Engineer: The target is Endospore appendages core domain-containing protein, from Bacillaceae.

Target sequence: MASCSDCFDCFNTDTTVSCDFVKDKVCVGWSMPQGVNQDIYVTSGVNVFSSGFVAYDSGAAEFISVTFYNDGTQVGTPLIVYAGGSVSFTATNFTRIEVTVPDSEEGDISSGLVCLTPRYQVNCDAV

Starting nanobody, numbered sequentially: QVQLQESGGGLVQAGGSLRLSCAASGNTSGLDLMGWYRQAPGKEREFVAAINTDGEIVYADSVKGRFTISRDNAKNTVYLQMNSLKPEDTAVYYCASINDKYWGQGTQVTVSS

Structure prediction before any mutation:
């Protein structure tokens, strides 16, 4: 019966599935006029989950609104970030982040920072 | 395709109170962040208060402690309770869907001394 103990490796099925996650770190300044909605983070072809923060550093608007979308579908409720403050988040299943600067003073520019650590799955192959 | 209808404006003496209502109709599924702005004659429109569907609230400093915003999600209605009114609160008050940029027609609030 010599074959069966050594053959347990021979019966190993290659049904193991391995999935890798890409981990990124993104920090970028954002700047936009009052009354404008603008994407500050966009993916192409992937859904991500991420922790991060949005900071509102300068502007006349008393707050900004931060909305996560999966394509055209809003994910969760918008975050409210007061002027001079920041809000951290953990969000899943989104493809873009949009900042809304409410109407304020004519000609005003709002600006700040966004940092996040997006995670997204790449290929799952049987090996 | 959203309509916002304000009500509850009027004339009140200083120190008095008014309650504004804003009823939303049409496709209300995207009305998360709702709020109030006001515009006095000869001035730019200014932010007053906002509330989201989770009940998170923002007030302008000029009204904090005197005004209270609330909402009834089942009725798609946002309220602004205005107490301790001052003559400088005299303005047209506008309801807004802030992220989607829908605006109501406005309701006049006049505070006499």
């Amino acid at each position: 019966m010599a074959s069966c103990s050594d053959c347990f490796d021979c019966f190993n099925t290659d049904t193991t599935v391995s999935c890798d996650f890409v981990k990124d770190k993104v920090c970028v300044g954002w700047s936009m006029p009052q009354g404008v909605n603008q994407d500050i983070y966009v993916t192409s072809g992937v859904n991500v989950f991420s922790s991060g923060f949005v900071a509102y550093d300068s502007g006349a608007a008393e707050f900004i609104s931060v909305t996560f979308y999966n394509d055209g579908t809003q994910v969760g409720t918008p975050l409210i970030v007061y002027a001079g403050g920041s809000v951290s988040f953990t969000a899943t299943n989104f493809t873009r982040i949009e900042v809304t600067v409410p109407d304020s003073e004519e000609g005003d520019i709002s600006s700040g920072l966004v940092c996040l650590t997006p995670r997204y799955q790449v290929n799952c192959d049987a090996v | 395709q959203v309509q916002l209808q304000e009500s509850g404006g009027g004339l009140v003496q200083a120190g008095g109170s008014l309650r504004l209502s804003c009823a939303a109709s049409g496709n209300t599924s995207g009305l998360d962040l709702m709020g109030w702005y006001r515009q006095a004659p000869g001035k730019e429109r200014e932010f007053v208060a906002a509330i989201n569907t989770d009940g998170e609230i923002v007030y302008a400093d000029s009204v904090k402690g005197r005004f209270t915003i609330s909402r009834d999600n089942a009725k798609n209605t946002v309220y602004l309770q205005m107490n301790s009114l001052k003559p400088e609160d005299t303005a047209v008050y506008y309801c807004a869907s802030i992220n989607d940029k829908y605006w109501g027609q406005g309701t006049q609030v006049t505070v006499s001394s």

Analyst: Every structure and binding outcome here is a computer prediction, not a measurement.

Engineer: Round 1 makes the binder replacements Asp54→Asn and Ile98→Val. What happens?

Analyst: Asp54 in CDR2 hydrogen-bonds to target Thr77, and Ile98 in CDR3 rests against target Phe63 and Pro102. The variant is predicted to bind worse. No reliable pose emerges, but the shorter valine may cover that nonpolar surface less well.

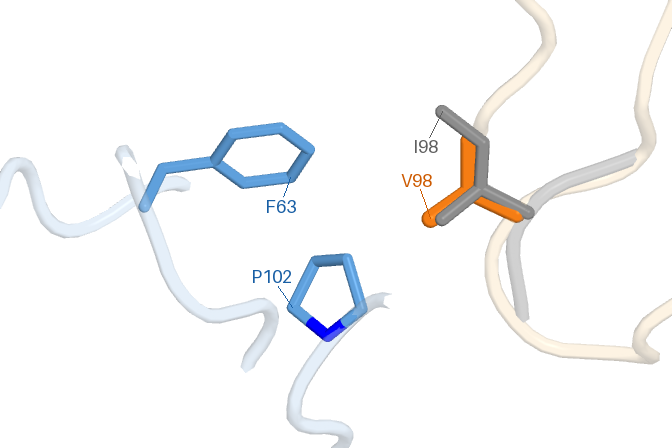
Ile98→Val near target Phe63 and Pro102, with the old side chain gray, the new orange and target residues blue. Only one of the repeated predictions is pictured each time, with dashes for its possible hydrogen bonds; the text counts only contacts that most of the models share.

Engineer: What about Ala50→Phe with Ile98→Leu?

Analyst: Ala50 in CDR2 only grazes target Phe63, which Ile98 also contacts. Predicted binding is worse. The placement is uncertain, though a new ring and different branching could both disturb the fit there.

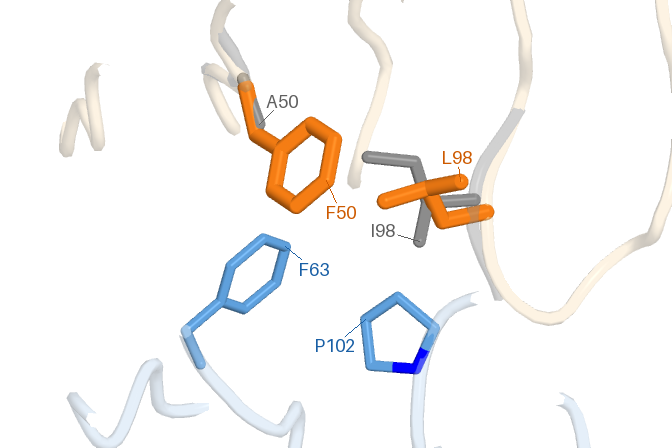
Ile98→Leu and Ala50→Phe overlaid on the baseline pose, beside target Phe63 and Pro102.

Engineer: And Asp32→Asn with Lys101→Trp?

Analyst: Asp32 in CDR1 hydrogen-bonds to target Gln74 and touches Pro78; Lys101 in CDR3 bonds to the backbone of target Gly35. This pair is predicted to bind far worse, without a dependable pose. Rigid tryptophan may be a poor substitute for lysine's flexible, charged side chain.

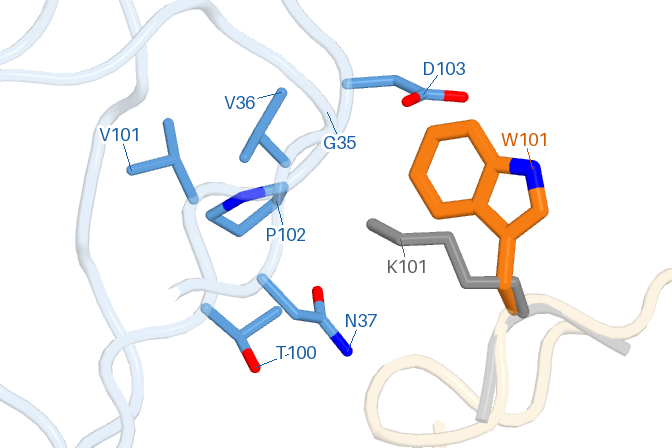
Lys101→Trp overlaid on the baseline pose, near target Gly35, Asn37 and Asp103.

Engineer: How do Leu33→Ser and Ile98→Thr fare?

Analyst: Leu33 in CDR1 shares target Phe63 with Ile98. Binding is predicted to be far worse. The new contacts are unclear, but two smaller, polar side chains probably weaken the hydrophobic cover over that ring.

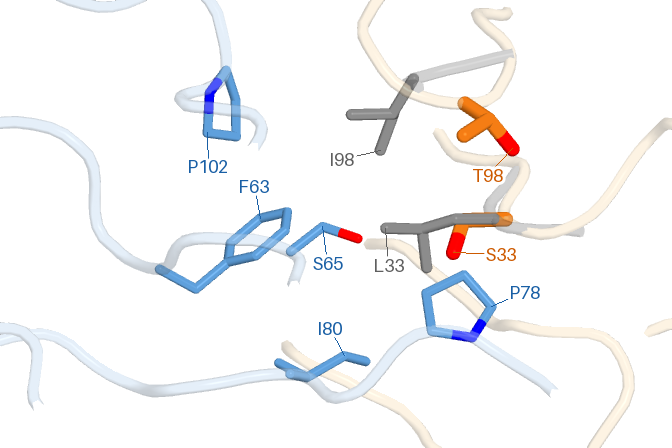
Ile98→Thr and Leu33→Ser overlaid on the baseline pose, near target Phe63, Ile80 and Pro102.

Engineer: Round 5 pairs Leu33→Phe with Ile57→Pro.

Analyst: Leu33 touches target Phe63, while the backbone of Ile57 in CDR2 hydrogen-bonds to target Tyr82. The prediction is far worse binding, with no settled pose. Phenylalanine may be too bulky, or proline, which lacks an amide hydrogen, may disrupt the backbone.

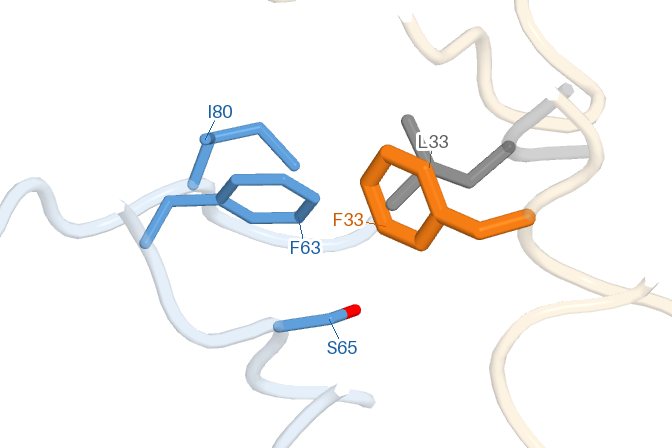
Leu33→Phe beside target Phe63, Ser65 and Ile80.

Engineer: What of Asp32→Gln with Lys101→Thr?

Analyst: The originals bond to target Gln74 and Gly35, respectively. The variant is predicted to bind worse. Its geometry is unresolved, though threonine may be too short to reach where lysine does.

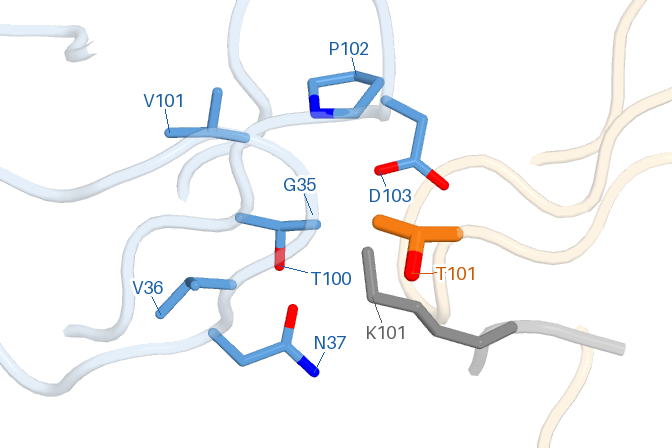
Lys101→Thr near target Gly35, Asn37 and Asp103.

Engineer: And Tyr59→Arg with Ile98→Asn?

Analyst: Tyr59 in CDR2 has no consistent target contact, whereas Ile98 meets target Phe63 and Pro102. Far worse binding is predicted, so the starting design remains the baseline. No pose is trustworthy, but a polar amide plausibly suits those nonpolar rings poorly.

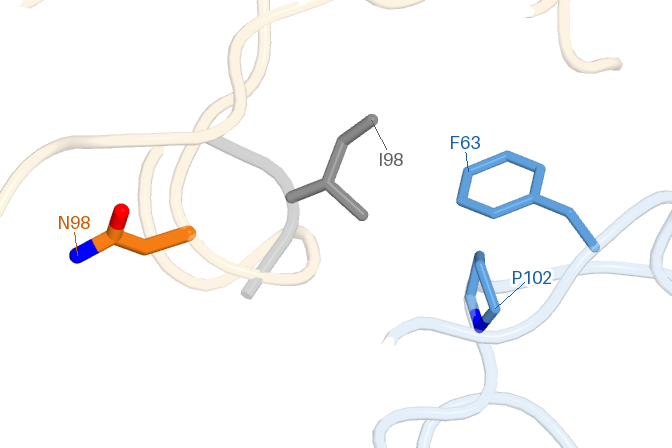
Ile98→Asn overlaid on the baseline pose, beside target Phe63 and Pro102.

Engineer: Round 8 brings Asn52→Leu and Ile57→Thr.

Analyst: Asn52 in CDR2 skims target Thr77, Pro78 and Ile80, and Ile57 has its backbone bond to target Tyr82. This design is predicted to bind far better and becomes the baseline.

Leu52 nestles against target Pro78 and Ile80, while Thr57 keeps the backbone bond. Ala50 now rests on target Phe63, although Asp54 loses its hold on target Thr77. Leucine's hydrophobic fit is a likely contributor, but neither replacement is tested alone.

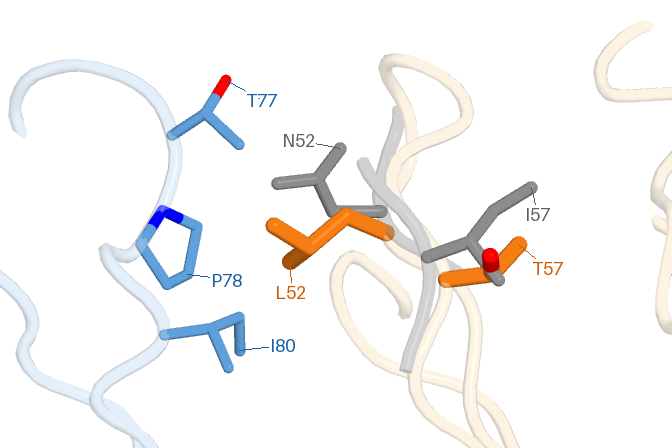
Asn52→Leu and Ile57→Thr, with target Thr77, Pro78 and Ile80.

Engineer: From there, what do Ile98→Phe and Asn99→Asp do?

Analyst: Ile98 lies against target Pro102. Its CDR3 neighbour Asn99 hydrogen-bonds to target Ser65, bonds through its backbone to target Asn37, and touches target Thr100. Predicted binding is far worse, with no clear pose. Extra bulk or a partly buried charge could be responsible.

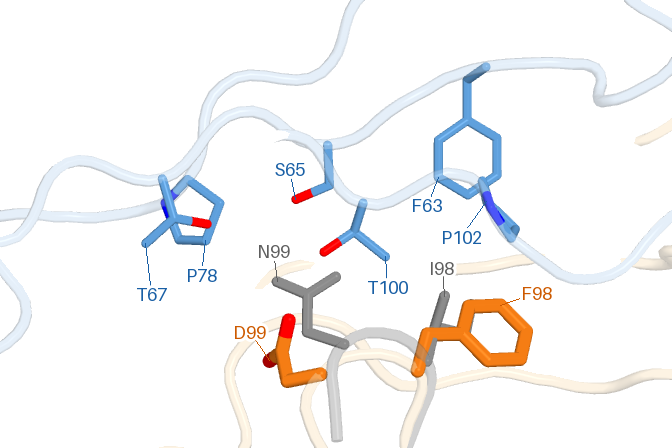
Asn99→Asp and Ile98→Phe overlaid on the baseline pose, near target Phe63, Ser65, Thr100 and Pro102.

Engineer: How about Asp32→Ile with Asn99→Ser?

Analyst: Asp32 engages target Gln74 and Pro78, and Asn99 target Asn37, Ser65 and Thr100. The variant is predicted to bind about as well, and the baseline stays.

Ile32 merely brushes target Tyr69, Gln74 and Pro78, and Ser99 keeps only the backbone bond. Target Ile80 gains binder Val58 but loses Leu33, and the bonds from binder Glu44 and Thr57 disappear. The lost hydrogen bonds seem dispensable here, or are offset by the repacking.

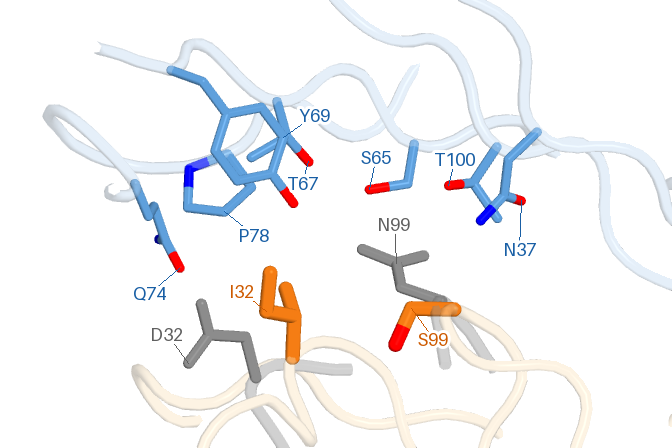
Asn99→Ser and Asp32→Ile among target Asn37, Ser65, Gln74 and Pro78.

Engineer: And Asp32→Ser with Leu52→Tyr?

Analyst: Both originals touch target Pro78, with Asp32 also reaching target Gln74 and Leu52 target Ile80. This pair is predicted to bind far worse and cannot be placed reliably. Since position 32 has tolerated a change, tyrosine's size and hydroxyl are the likelier problem.

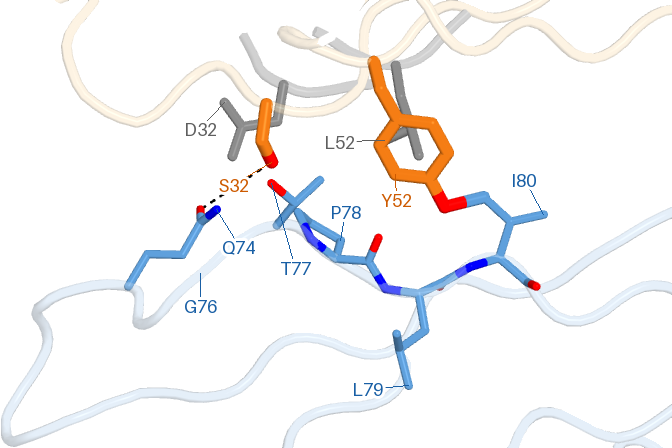
Leu52→Tyr and Asp32→Ser near target Gln74, Pro78 and Ile80.

Engineer: Round 12 combines Asn99→Ser and Lys101→Arg.

Analyst: Both originals bond to target Asn37, with Asn99 also holding target Ser65 and Lys101 target Gly35. Binding is predicted to be far worse, and the pose is indeterminate. Ser99 is tolerated alongside Ile32, so suspicion falls on arginine's broader tip, unless Ile32 compensates in that pairing.

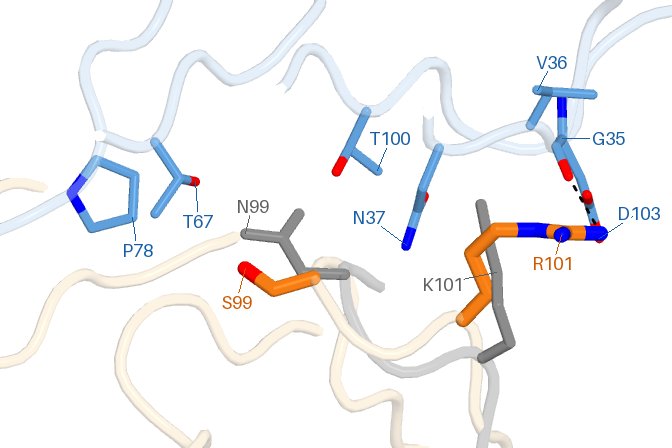
Lys101→Arg and Asn99→Ser near target Gly35, Asn37 and Thr100.

Engineer: What about Leu33→Ser with Asn99→Arg?

Analyst: Leu33 spans target Phe63 and Ile80, while Asn99 sits among target Asn37, Ser65 and Thr100. Far worse binding is predicted. Without a credible pose the cause is uncertain, but serine may give up hydrophobic contact and arginine may crowd its site.

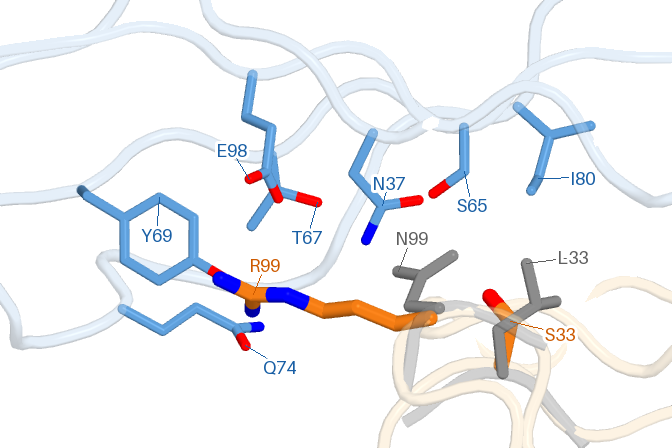
Asn99→Arg and Leu33→Ser overlaid on the baseline pose, near target Asn37, Ser65 and Ile80.

Engineer: And Leu52→Met with Thr57→Tyr?

Analyst: Leu52 covers target Pro78 and Ile80, and Thr57's backbone bonds to target Tyr82. The variant is predicted to bind far worse, leaving its contacts unresolved. Methionine may lack leucine's compact fit, or tyrosine may be too large at 57.

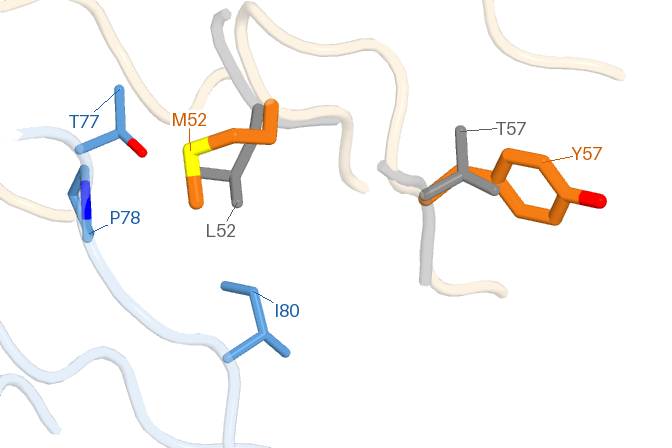
Leu52→Met and Thr57→Tyr, with target Thr77, Pro78 and Ile80.

Engineer: Round 15 makes Asp54→Asn and Asp100→Pro.

Analyst: Asp54 now only grazes target Thr77, and Asp100 in CDR3 has no lasting target contact. The pair is predicted to bind better, and both replacements join the baseline.

Asn54 settles against target Thr77, while Pro100 still has no steady partner. Asn99 gains a hydrogen bond to target Glu98 and Lys101 a salt bridge to target Asp103, as their bonds to target Asn37 and Ser65 are lost. Proline may reshape the loop, and removing two negative charges may suit this acidic target. Asn54 also appears in round 1's setback, so its own contribution is unclear.

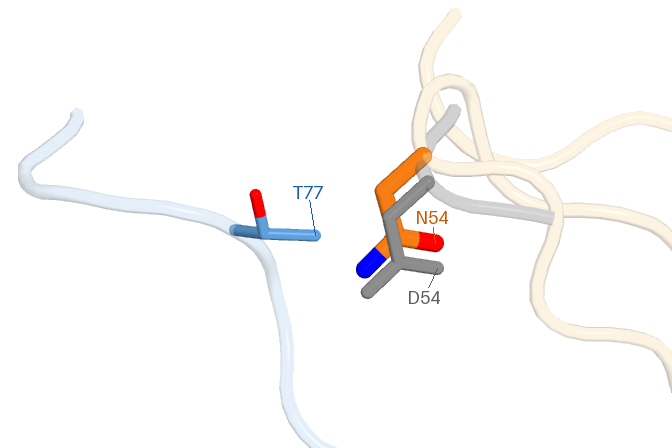
Asp54→Asn beside target Thr77.

Engineer: How do Leu52→Phe and Thr57→Asp compare?

Analyst: Leu52 now contacts target Thr77, Pro78 and Ile80, and Thr57 retains its bond to target Tyr82. Predicted binding is far worse. No convincing pose results, so the larger ring and the added charge both remain suspects.

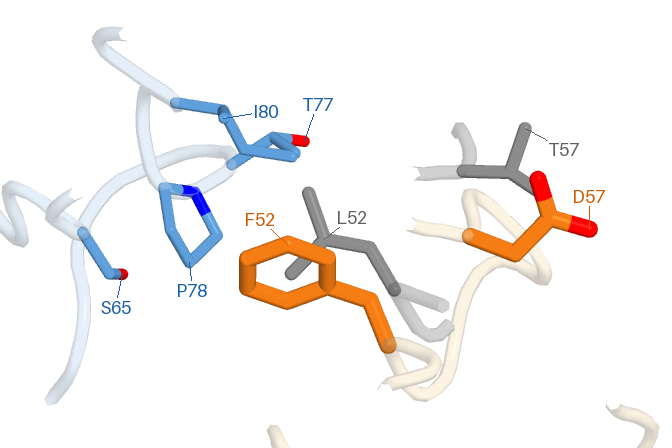
Leu52→Phe and Thr57→Asp, with target Ser65, Thr77, Pro78 and Ile80.

Engineer: And Leu52→Phe with Glu56→Asn?

Analyst: Glu56 in CDR2 leans on target Ile80, part of the patch under Leu52. This variant is predicted to bind far worse.

Phe52 meets target Ser65, Pro78 and Ile80, and Asn56 keeps the Ile80 contact. However, binder Asp32, Leu33 and Asn54 lose their respective interactions with target Gln74, Ile80 and Thr77, and binder Asp61 approaches the like-charged target Glu62. The ring may push the interface out of alignment.

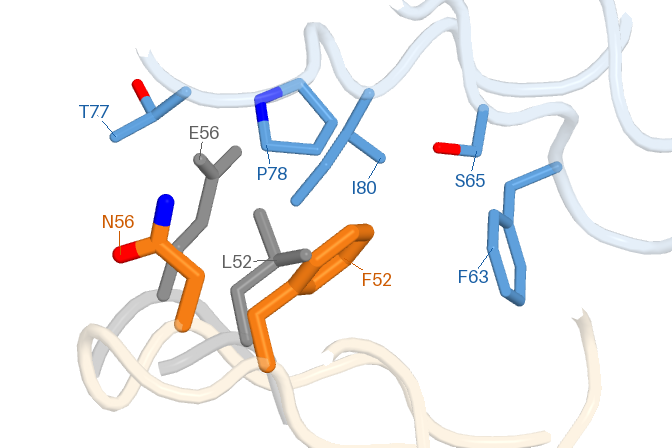
Leu52→Phe and Glu56→Asn near target Ser65, Pro78 and Ile80.

Engineer: Which design comes out best overall?

Analyst: The round 15 design, carrying Asn52→Leu, Asp54→Asn, Ile57→Thr and Asp100→Pro. It is predicted to bind far better than the start, with moderate confidence in the modelled interface.

Its sequence: QVQLQESGGGLVQAGGSLRLSCAASGNTSGLDLMGWYRQAPGKEREFVAAILTNGETVYADSVKGRFTISRDNAKNTVYLQMNSLKPEDTAVYYCASINPKYWGQGTQVTVSS

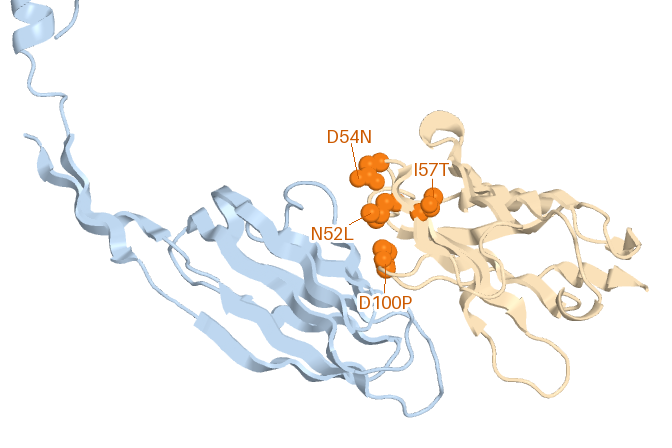
The final complex, with the target pale blue, the binder pale orange and the changed side chains as orange spheres.

Engineer: What does this target want from a binder?

Analyst: The predictions favor closely fitted hydrophobic cover over target Phe63, Pro78, Ile80 and Pro102, supplied by binder Leu33, Phe47, Ala50, Leu52, Val58 and Ile98.

Around that core they favor polar partners: Lys101 reaching target Gly35 and Asp103, a small neutral residue at binder position 99, and framework Tyr37 and Glu44 bonding to the target backbone. Thr57 is favored together with Leu52, and Asn54 with Pro100, while position 32 shows some latitude.

They argue against aromatics or methionine at binder position 52, charge at 99, proline, tyrosine or aspartate at 57, and the replacements tried for Leu33, Ile98 and Lys101, even conservative ones. Because every round changes two residues, each single-position preference remains an inference.